# A nanobody against an EthD family reductase

The starting design was a 118-residue nanobody modelled against an EthD family reductase from Cobetia crustatorum, where it lay across a helical stretch, a loop and the strand that follows.

Target sequence: MIKVNVLYPNGPQATFDFDYYRNTHLPLVAELLGDALQDKHVEMGLDASPGGEKAPYIAIGSLYFATVEAFHASLGPHAEQLMADVINFTNTQPSFQVSELL

Starting design: QVQLVESGGGLVQAGGSLRLSCVVSGSIDNALYMGWYRQAPGKQRELVAAILAGVPPLYVDSVKGRFTISKDNAKKTVYLQMNSLKPEDTADYFCNLLLRGKKGLRVWGQGTQVTVSS

Residues are numbered sequentially along each chain, without an antibody numbering scheme. In the binder's CDR1, Leu32 and Tyr33 met the surface around target Met83. CDR2 reached target Phe96 on the strand and His72 and Leu75 in the helical stretch, while framework Leu47 rested against target Gly76. CDR3 contributed nonpolar contacts, hydrogen bonds from Arg100 to the backbone of target Thr90 and Thr92, and a salt bridge from Arg106 to target Glu80.

All structures described here, like all gains, losses and neutral effects, were computed rather than measured.

## 1. Y33F+A53G

The first design altered CDR1 Tyr33, which lay against target Ala79, Glu80 and Met83, and CDR2 Ala53, whose backbone hydrogen-bonded to that of target Phe96. In predicted binding, Y33F+A53G made the binder superior to the start, and this design became the running best.

Phe33 kept the same partners, suggesting that the hydroxyl was dispensable. Gly53 lost the hydrogen bond and only grazed target Ser95 and Phe96, while binder Leu32 and Leu52 lost contact with target Met83. These contacts do not explain the gain, and neither swap can be credited alone.

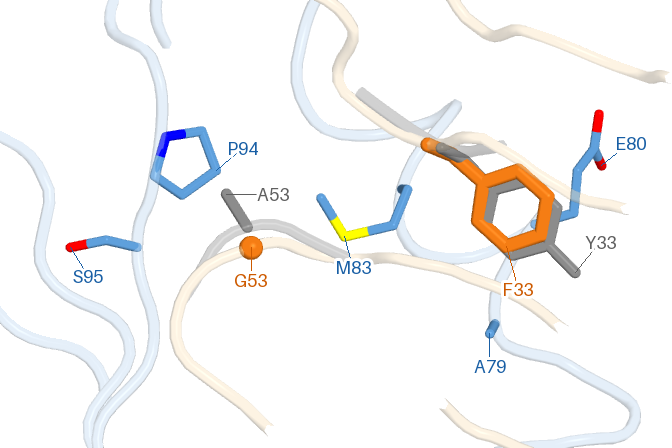
Y33F+A53G near target Ala79, Glu80, Met83, Pro94 and Ser95, with old side chains in gray, new ones in orange and target residues in blue. Only one of the repeated predictions is pictured each time, with dashes for its possible hydrogen bonds; some don't hold up in repeat predictions, and the text doesn't count them.

## 2. L98K

Lysine replaced CDR3 Leu98, which touched Glu80, Met83 and Ala84 on the target helix. The binder with L98K was predicted to be a much weaker hit than the running best.

No reliable binding arrangement emerged. Although target Glu80 offered an opposite charge, placing an ammonium group against Met83 and Ala84 probably cost more in lost hydration than an ion pair could repay.

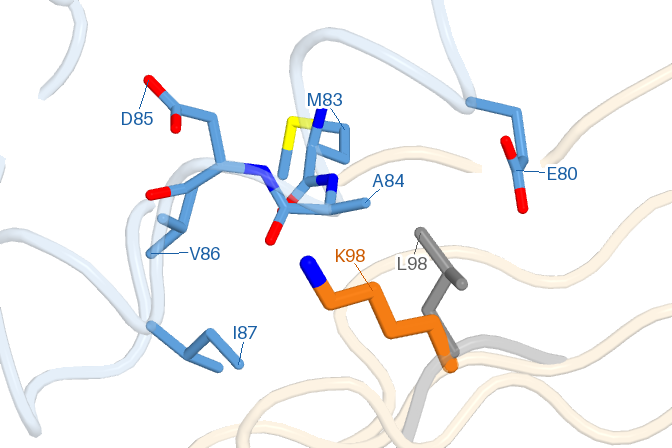
L98K, overlaid on the earlier pose, near target Glu80, Met83, Ala84 and Asp85.

## 3. L98F

The same Leu98, seated against target Glu80, Met83 and Ala84, became phenylalanine. Against the target, the L98F form was expected to perform much worse than the running best.

Its placement was uncertain. Since a charged chain and an aromatic ring both fared badly, the site appeared to select for leucine's size and shape as well as its nonpolar character.

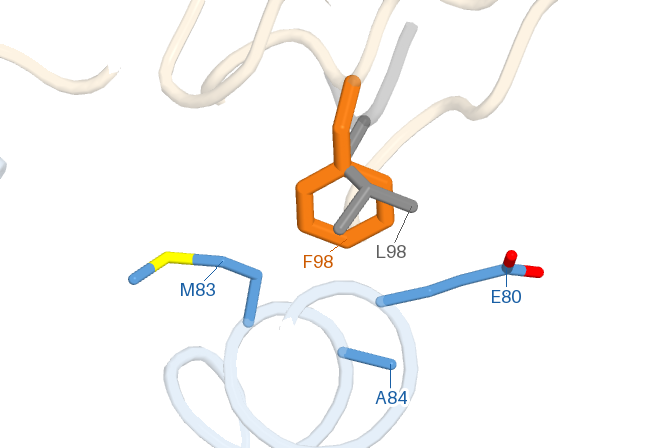
L98F beside target Glu80, Met83 and Ala84.

## 4. L32V

CDR1 Leu32, in contact with target Val86, was shortened to valine. The L32V variant showed far poorer predicted binding.

The model did not settle on a complex. Valine is a carbon shorter and branches next to the backbone, so it may have fallen short of Val86 or disturbed the binder's loop.

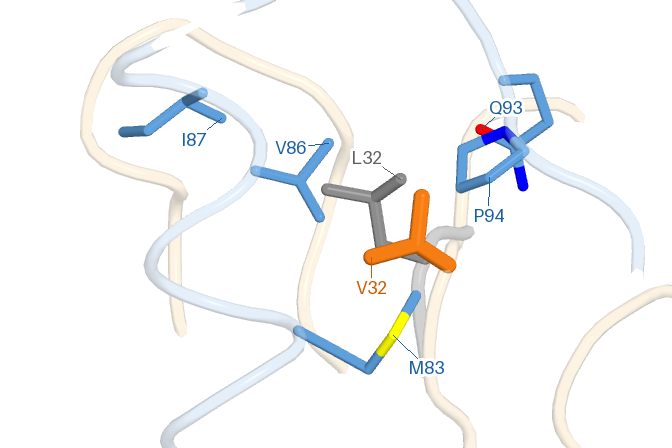
L32V, overlaid on the earlier pose, near target Met83, Val86 and Pro94.

## 5. L52W

Tryptophan took the place of CDR2 Leu52, which leaned on the ring of target Phe96. In computed binding, L52W left the binder greatly inferior to the running best.

No dependable contacts could be assigned. Aromatic rings can pair favorably, but the bulky indole probably needed more room than was available beside Phe96.

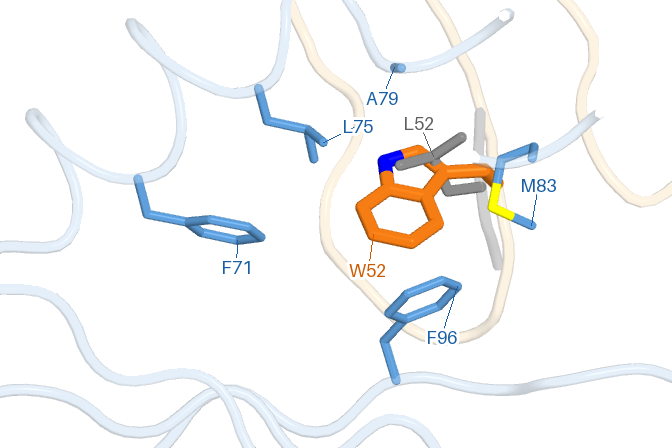
L52W, overlaid on the earlier pose, among target Phe71, Leu75, Met83 and Phe96.

## 6. L32I

Binder Leu32, the partner of target Val86, was exchanged for its isomer isoleucine. The binder with L32I was modelled as a far weaker hit than the running best.

It had no well-defined position on the target. Volume and hydrophobicity were essentially conserved, which pointed to the location of the side chain's branch as the likely difficulty.

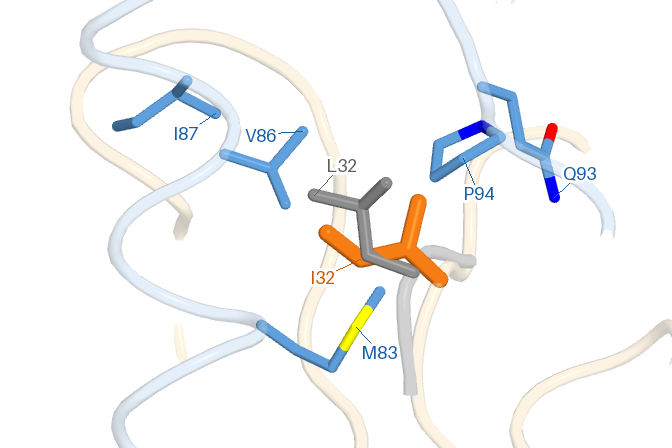
L32I near target Met83, Val86 and Ile87.

## 7. L32E

Glutamate was introduced where binder Leu32 met target Val86. The L32E form was predicted to perform much worse than the running best.

The bound geometry remained unresolved. Glutamate avoids branching next to the backbone, but its carboxylate would presumably have had to shed water against a hydrocarbon side chain that offers no hydrogen bonds.

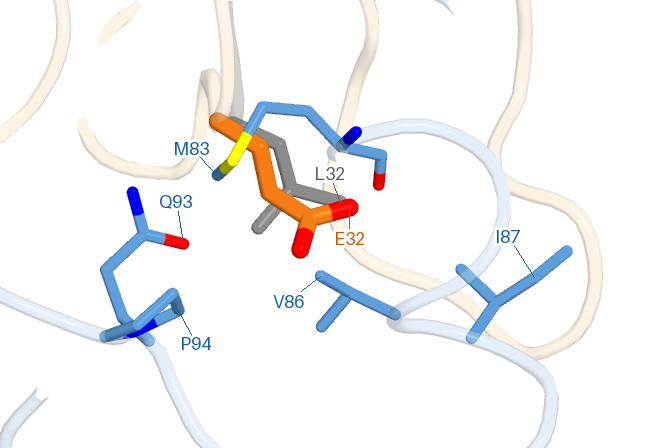
L32E, overlaid on the earlier pose, near target Val86, Ile87 and Gln93.

## 8. R106S

CDR3 Arg106, which lay along target Glu80 and formed a salt bridge with it, became serine. With R106S, computed binding was sharply weakened relative to the running best.

The binder could not be placed with confidence. Serine has neither arginine's reach nor its charge, so the result suggested that the pairing with Glu80 was an important anchor.

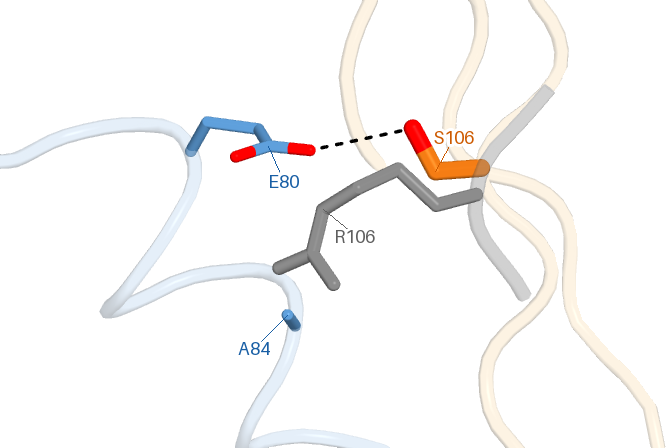
R106S with target Glu80 and Ala84.

## 9. L32M

Methionine, flexible and unbranched, replaced binder Leu32 opposite target Val86. The L32M variant showed much poorer modelled binding.

Met32 touched target Ile87 instead of Val86. A neighboring nonpolar contact was apparently no substitute for leucine's fit, in keeping with the shape preference implied by valine and isoleucine.

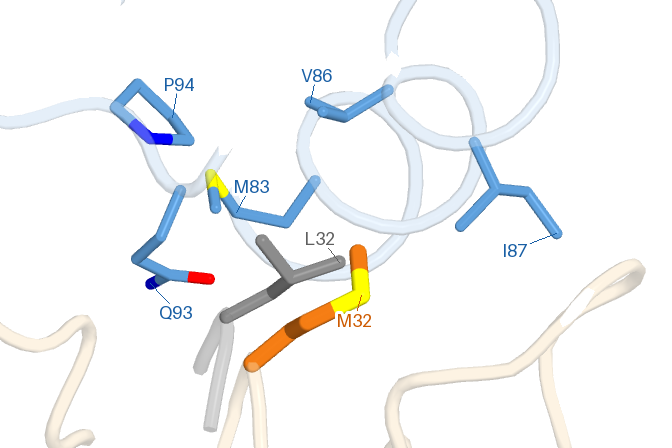
L32M near target Met83, Val86 and Ile87.

## 10. L32T+L105M

Threonine replaced binder Leu32 at target Val86, and methionine replaced CDR3 Leu105, which had no persistent target contact in the running best. For binding, L32T+L105M was predicted to make the design far inferior.

No trustworthy complex was obtained. Threonine is a polar counterpart of valine, so the earlier results made position 32 the likelier cause, although the two swaps were not separated.

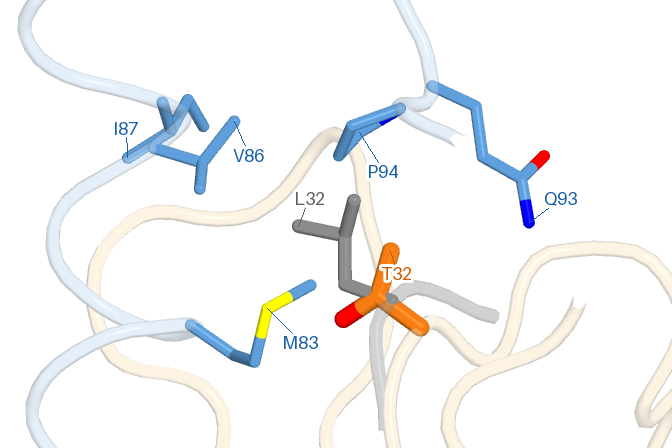
The L32T swap near target Met83, Val86 and Pro94.

## 11. L32K+F33V

Adjacent CDR1 residues changed together: Leu32, touching target Val86, became lysine, and Phe33, covering target Ala79, Glu80 and Met83, became valine. The binder with L32K+F33V was computed to be a much weaker hit than the running best.

Its orientation was left in doubt. A charge beside Val86, reduced coverage of the helix, or both could have been responsible.

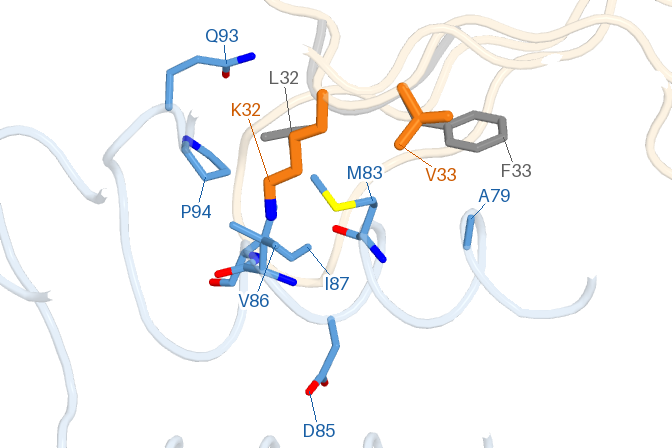
L32K+F33V, overlaid on the earlier pose, near target Ala79, Met83 and Val86.

## 12. F33I

Binder Phe33 alone was changed, putting isoleucine where the ring had met target Ala79, Glu80 and Met83. The F33I form was expected to perform far worse than the running best.

The prediction gave no firm interface. A compact side chain branched next to the backbone probably could not reproduce the ring's broad contact with the helix.

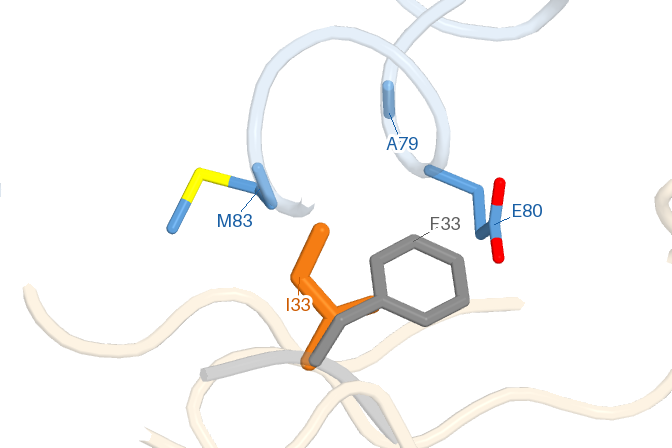
F33I, overlaid on the earlier pose, beside target Ala79, Glu80 and Met83.

## 13. G104L

CDR3 Gly104, which made no lasting contact with the target, became leucine. With G104L, predicted binding improved relative to the running best, and the swap was carried forward alongside Y33F+A53G.

Leu104 settled against target Ala84 and Ile87, and binder Arg100 regained a contact with Ile87 seen in the starting design. The gain plausibly came from covering nonpolar helix surface that glycine, lacking a side chain, could not reach.

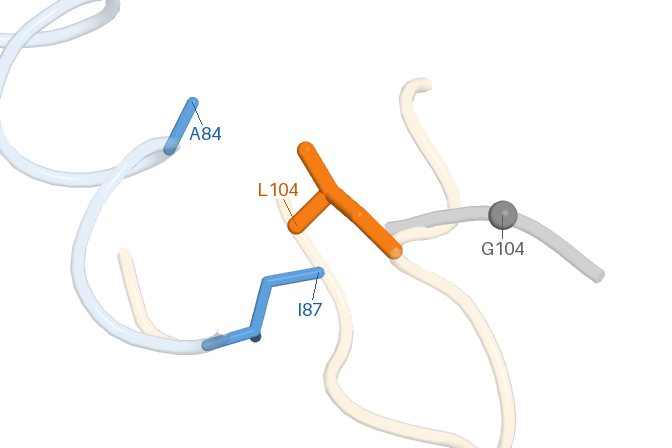
G104L beside target Ala84 and Ile87.

## 14. G53E

Glutamate replaced CDR2 Gly53, which in the running best only brushed target Pro94. The G53E variant showed poorer computed binding.

Glu53 made glancing contacts with target Pro94, Ser95 and Phe96, while binder Leu32 lost its hold on target Val86. The carboxylate gained no charged partner, and accommodating it may have displaced that sensitive CDR1 contact.

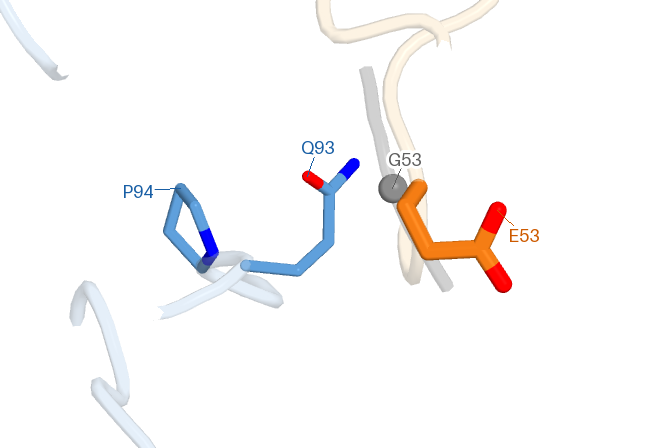
G53E near target Gln93 and Pro94.

## 15. F33L

Leucine was substituted for binder Phe33, still lying over target Ala79, Glu80 and Met83. In modelled binding, F33L made the binder inferior to the running best.

Leu33 retained the same partners, so their identity did not explain the loss. Leucine seemed better tolerated than isoleucine had been in the earlier background, but a flat ring probably covered this surface more fully than either.

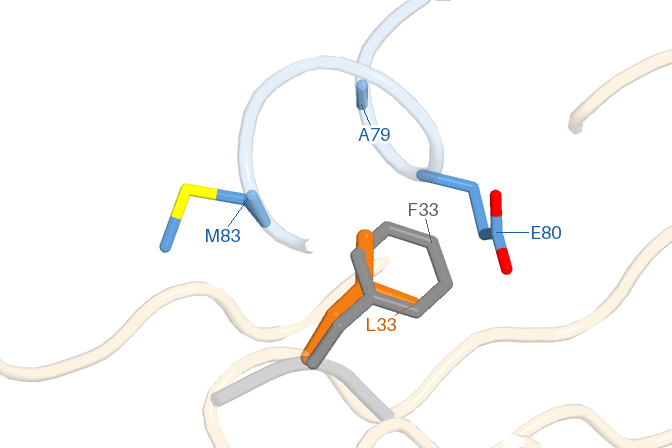
F33L beside target Ala79, Glu80 and Met83.

## 16. G54T

CDR2 Gly54, in marginal contact with target Ser95, became threonine. The binder with G54T was predicted to be a hit comparable to the running best, and the swap was not retained.

Thr54 likewise only skimmed Ser95. The position seemed to lie at the rim of the interface, where a small side chain neither added nor disrupted much.

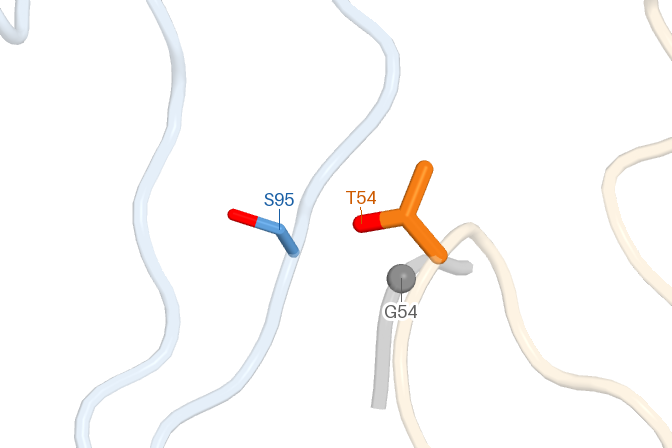
G54T beside target Ser95.

## 17. F33R+L58H

Arginine replaced binder Phe33 over target Ala79, Glu80 and Met83, and histidine replaced CDR2 Leu58 against target His72 and Leu75. The F33R+L58H form was computed to perform much worse than the running best.

No convincing bound arrangement was found. Both swaps made nonpolar contacts more polar, which probably outweighed any attraction between Arg33 and target Glu80, but their separate effects remained unknown.

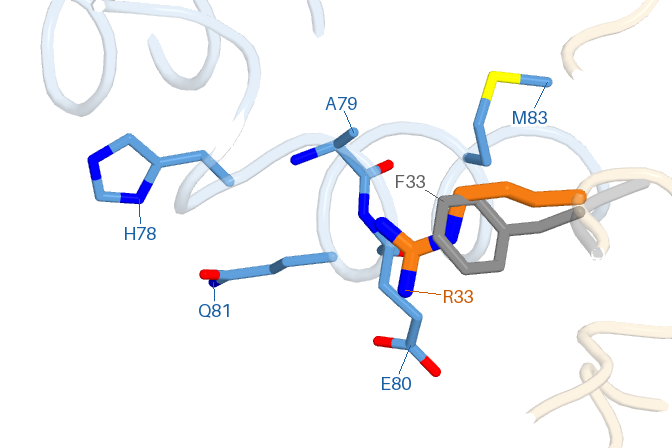
The F33R swap, overlaid on the earlier pose, near target Ala79, Glu80 and Met83.

## 18. P56L

CDR2 Pro56, which had no consistent partner on the target, became leucine. The P56L variant showed better predicted binding and became the running best.

Leu56 lay against target Phe71 and Phe96, linking helix and strand. Binder Gly53 also gained a backbone hydrogen bond to target Gln93, and binder Val55 met target Ser95. Leucine probably buried aromatic surface, while removing proline's constraint may have let the loop sit closer.

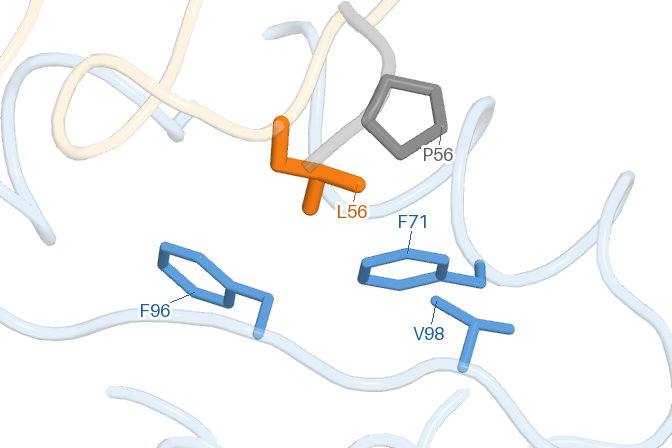
P56L near target Phe71, Phe96 and Val98.

## The resulting design

The best design overall carried Y33F+A53G+P56L+G104L and was predicted to bind far better than the start, with a confidently modelled interface.

Final sequence: QVQLVESGGGLVQAGGSLRLSCVVSGSIDNALFMGWYRQAPGKQRELVAAILGGVLPLYVDSVKGRFTISKDNAKKTVYLQMNSLKPEDTADYFCNLLLRGKKLLRVWGQGTQVTVSS

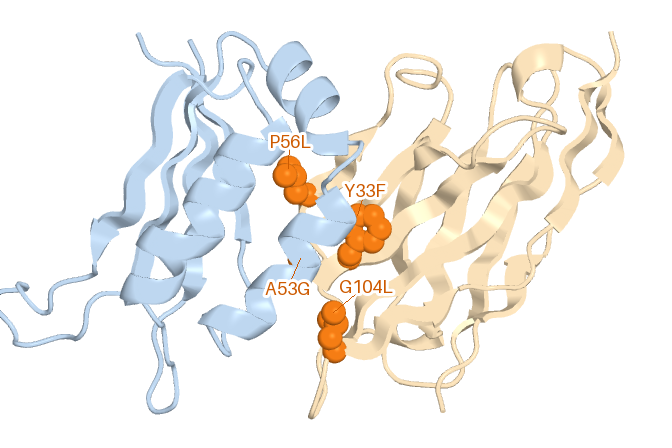
The whole final complex, with the target in pale blue, the binder in pale orange and side chains that differ from the start as orange spheres.

## What this target wants from a binder

The predictions favored closely fitted nonpolar side chains along the target helix: binder Leu32 against Val86, an aromatic ring at position 33 over Ala79, Glu80 and Met83, and Leu98 against Met83 and Ala84. Binder Leu52 suited the surface at target Met83 and Phe96. Leucines at the previously unengaged positions 56 and 104 extended this coverage, the first to target Phe71 and Phe96 and the second to Ala84 and Ile87.

Among polar contacts, the predictions favored keeping binder Arg106 opposite target Glu80. Binder Arg100 retained its hydrogen bonds to the target loop, and Leu58 its contact with target His72 and Leu75, but neither was tested alone. Glycine was preferred to glutamate at binder position 53, whereas position 54 accepted threonine.

The models disfavored charge at binder positions 32 and 98, larger rings at 52 and 98, aliphatic replacements for the ring at 33, and even close relatives of leucine at 32. Overall, they favored preserving the shapes already fitted to the target and adding nonpolar contact beside them.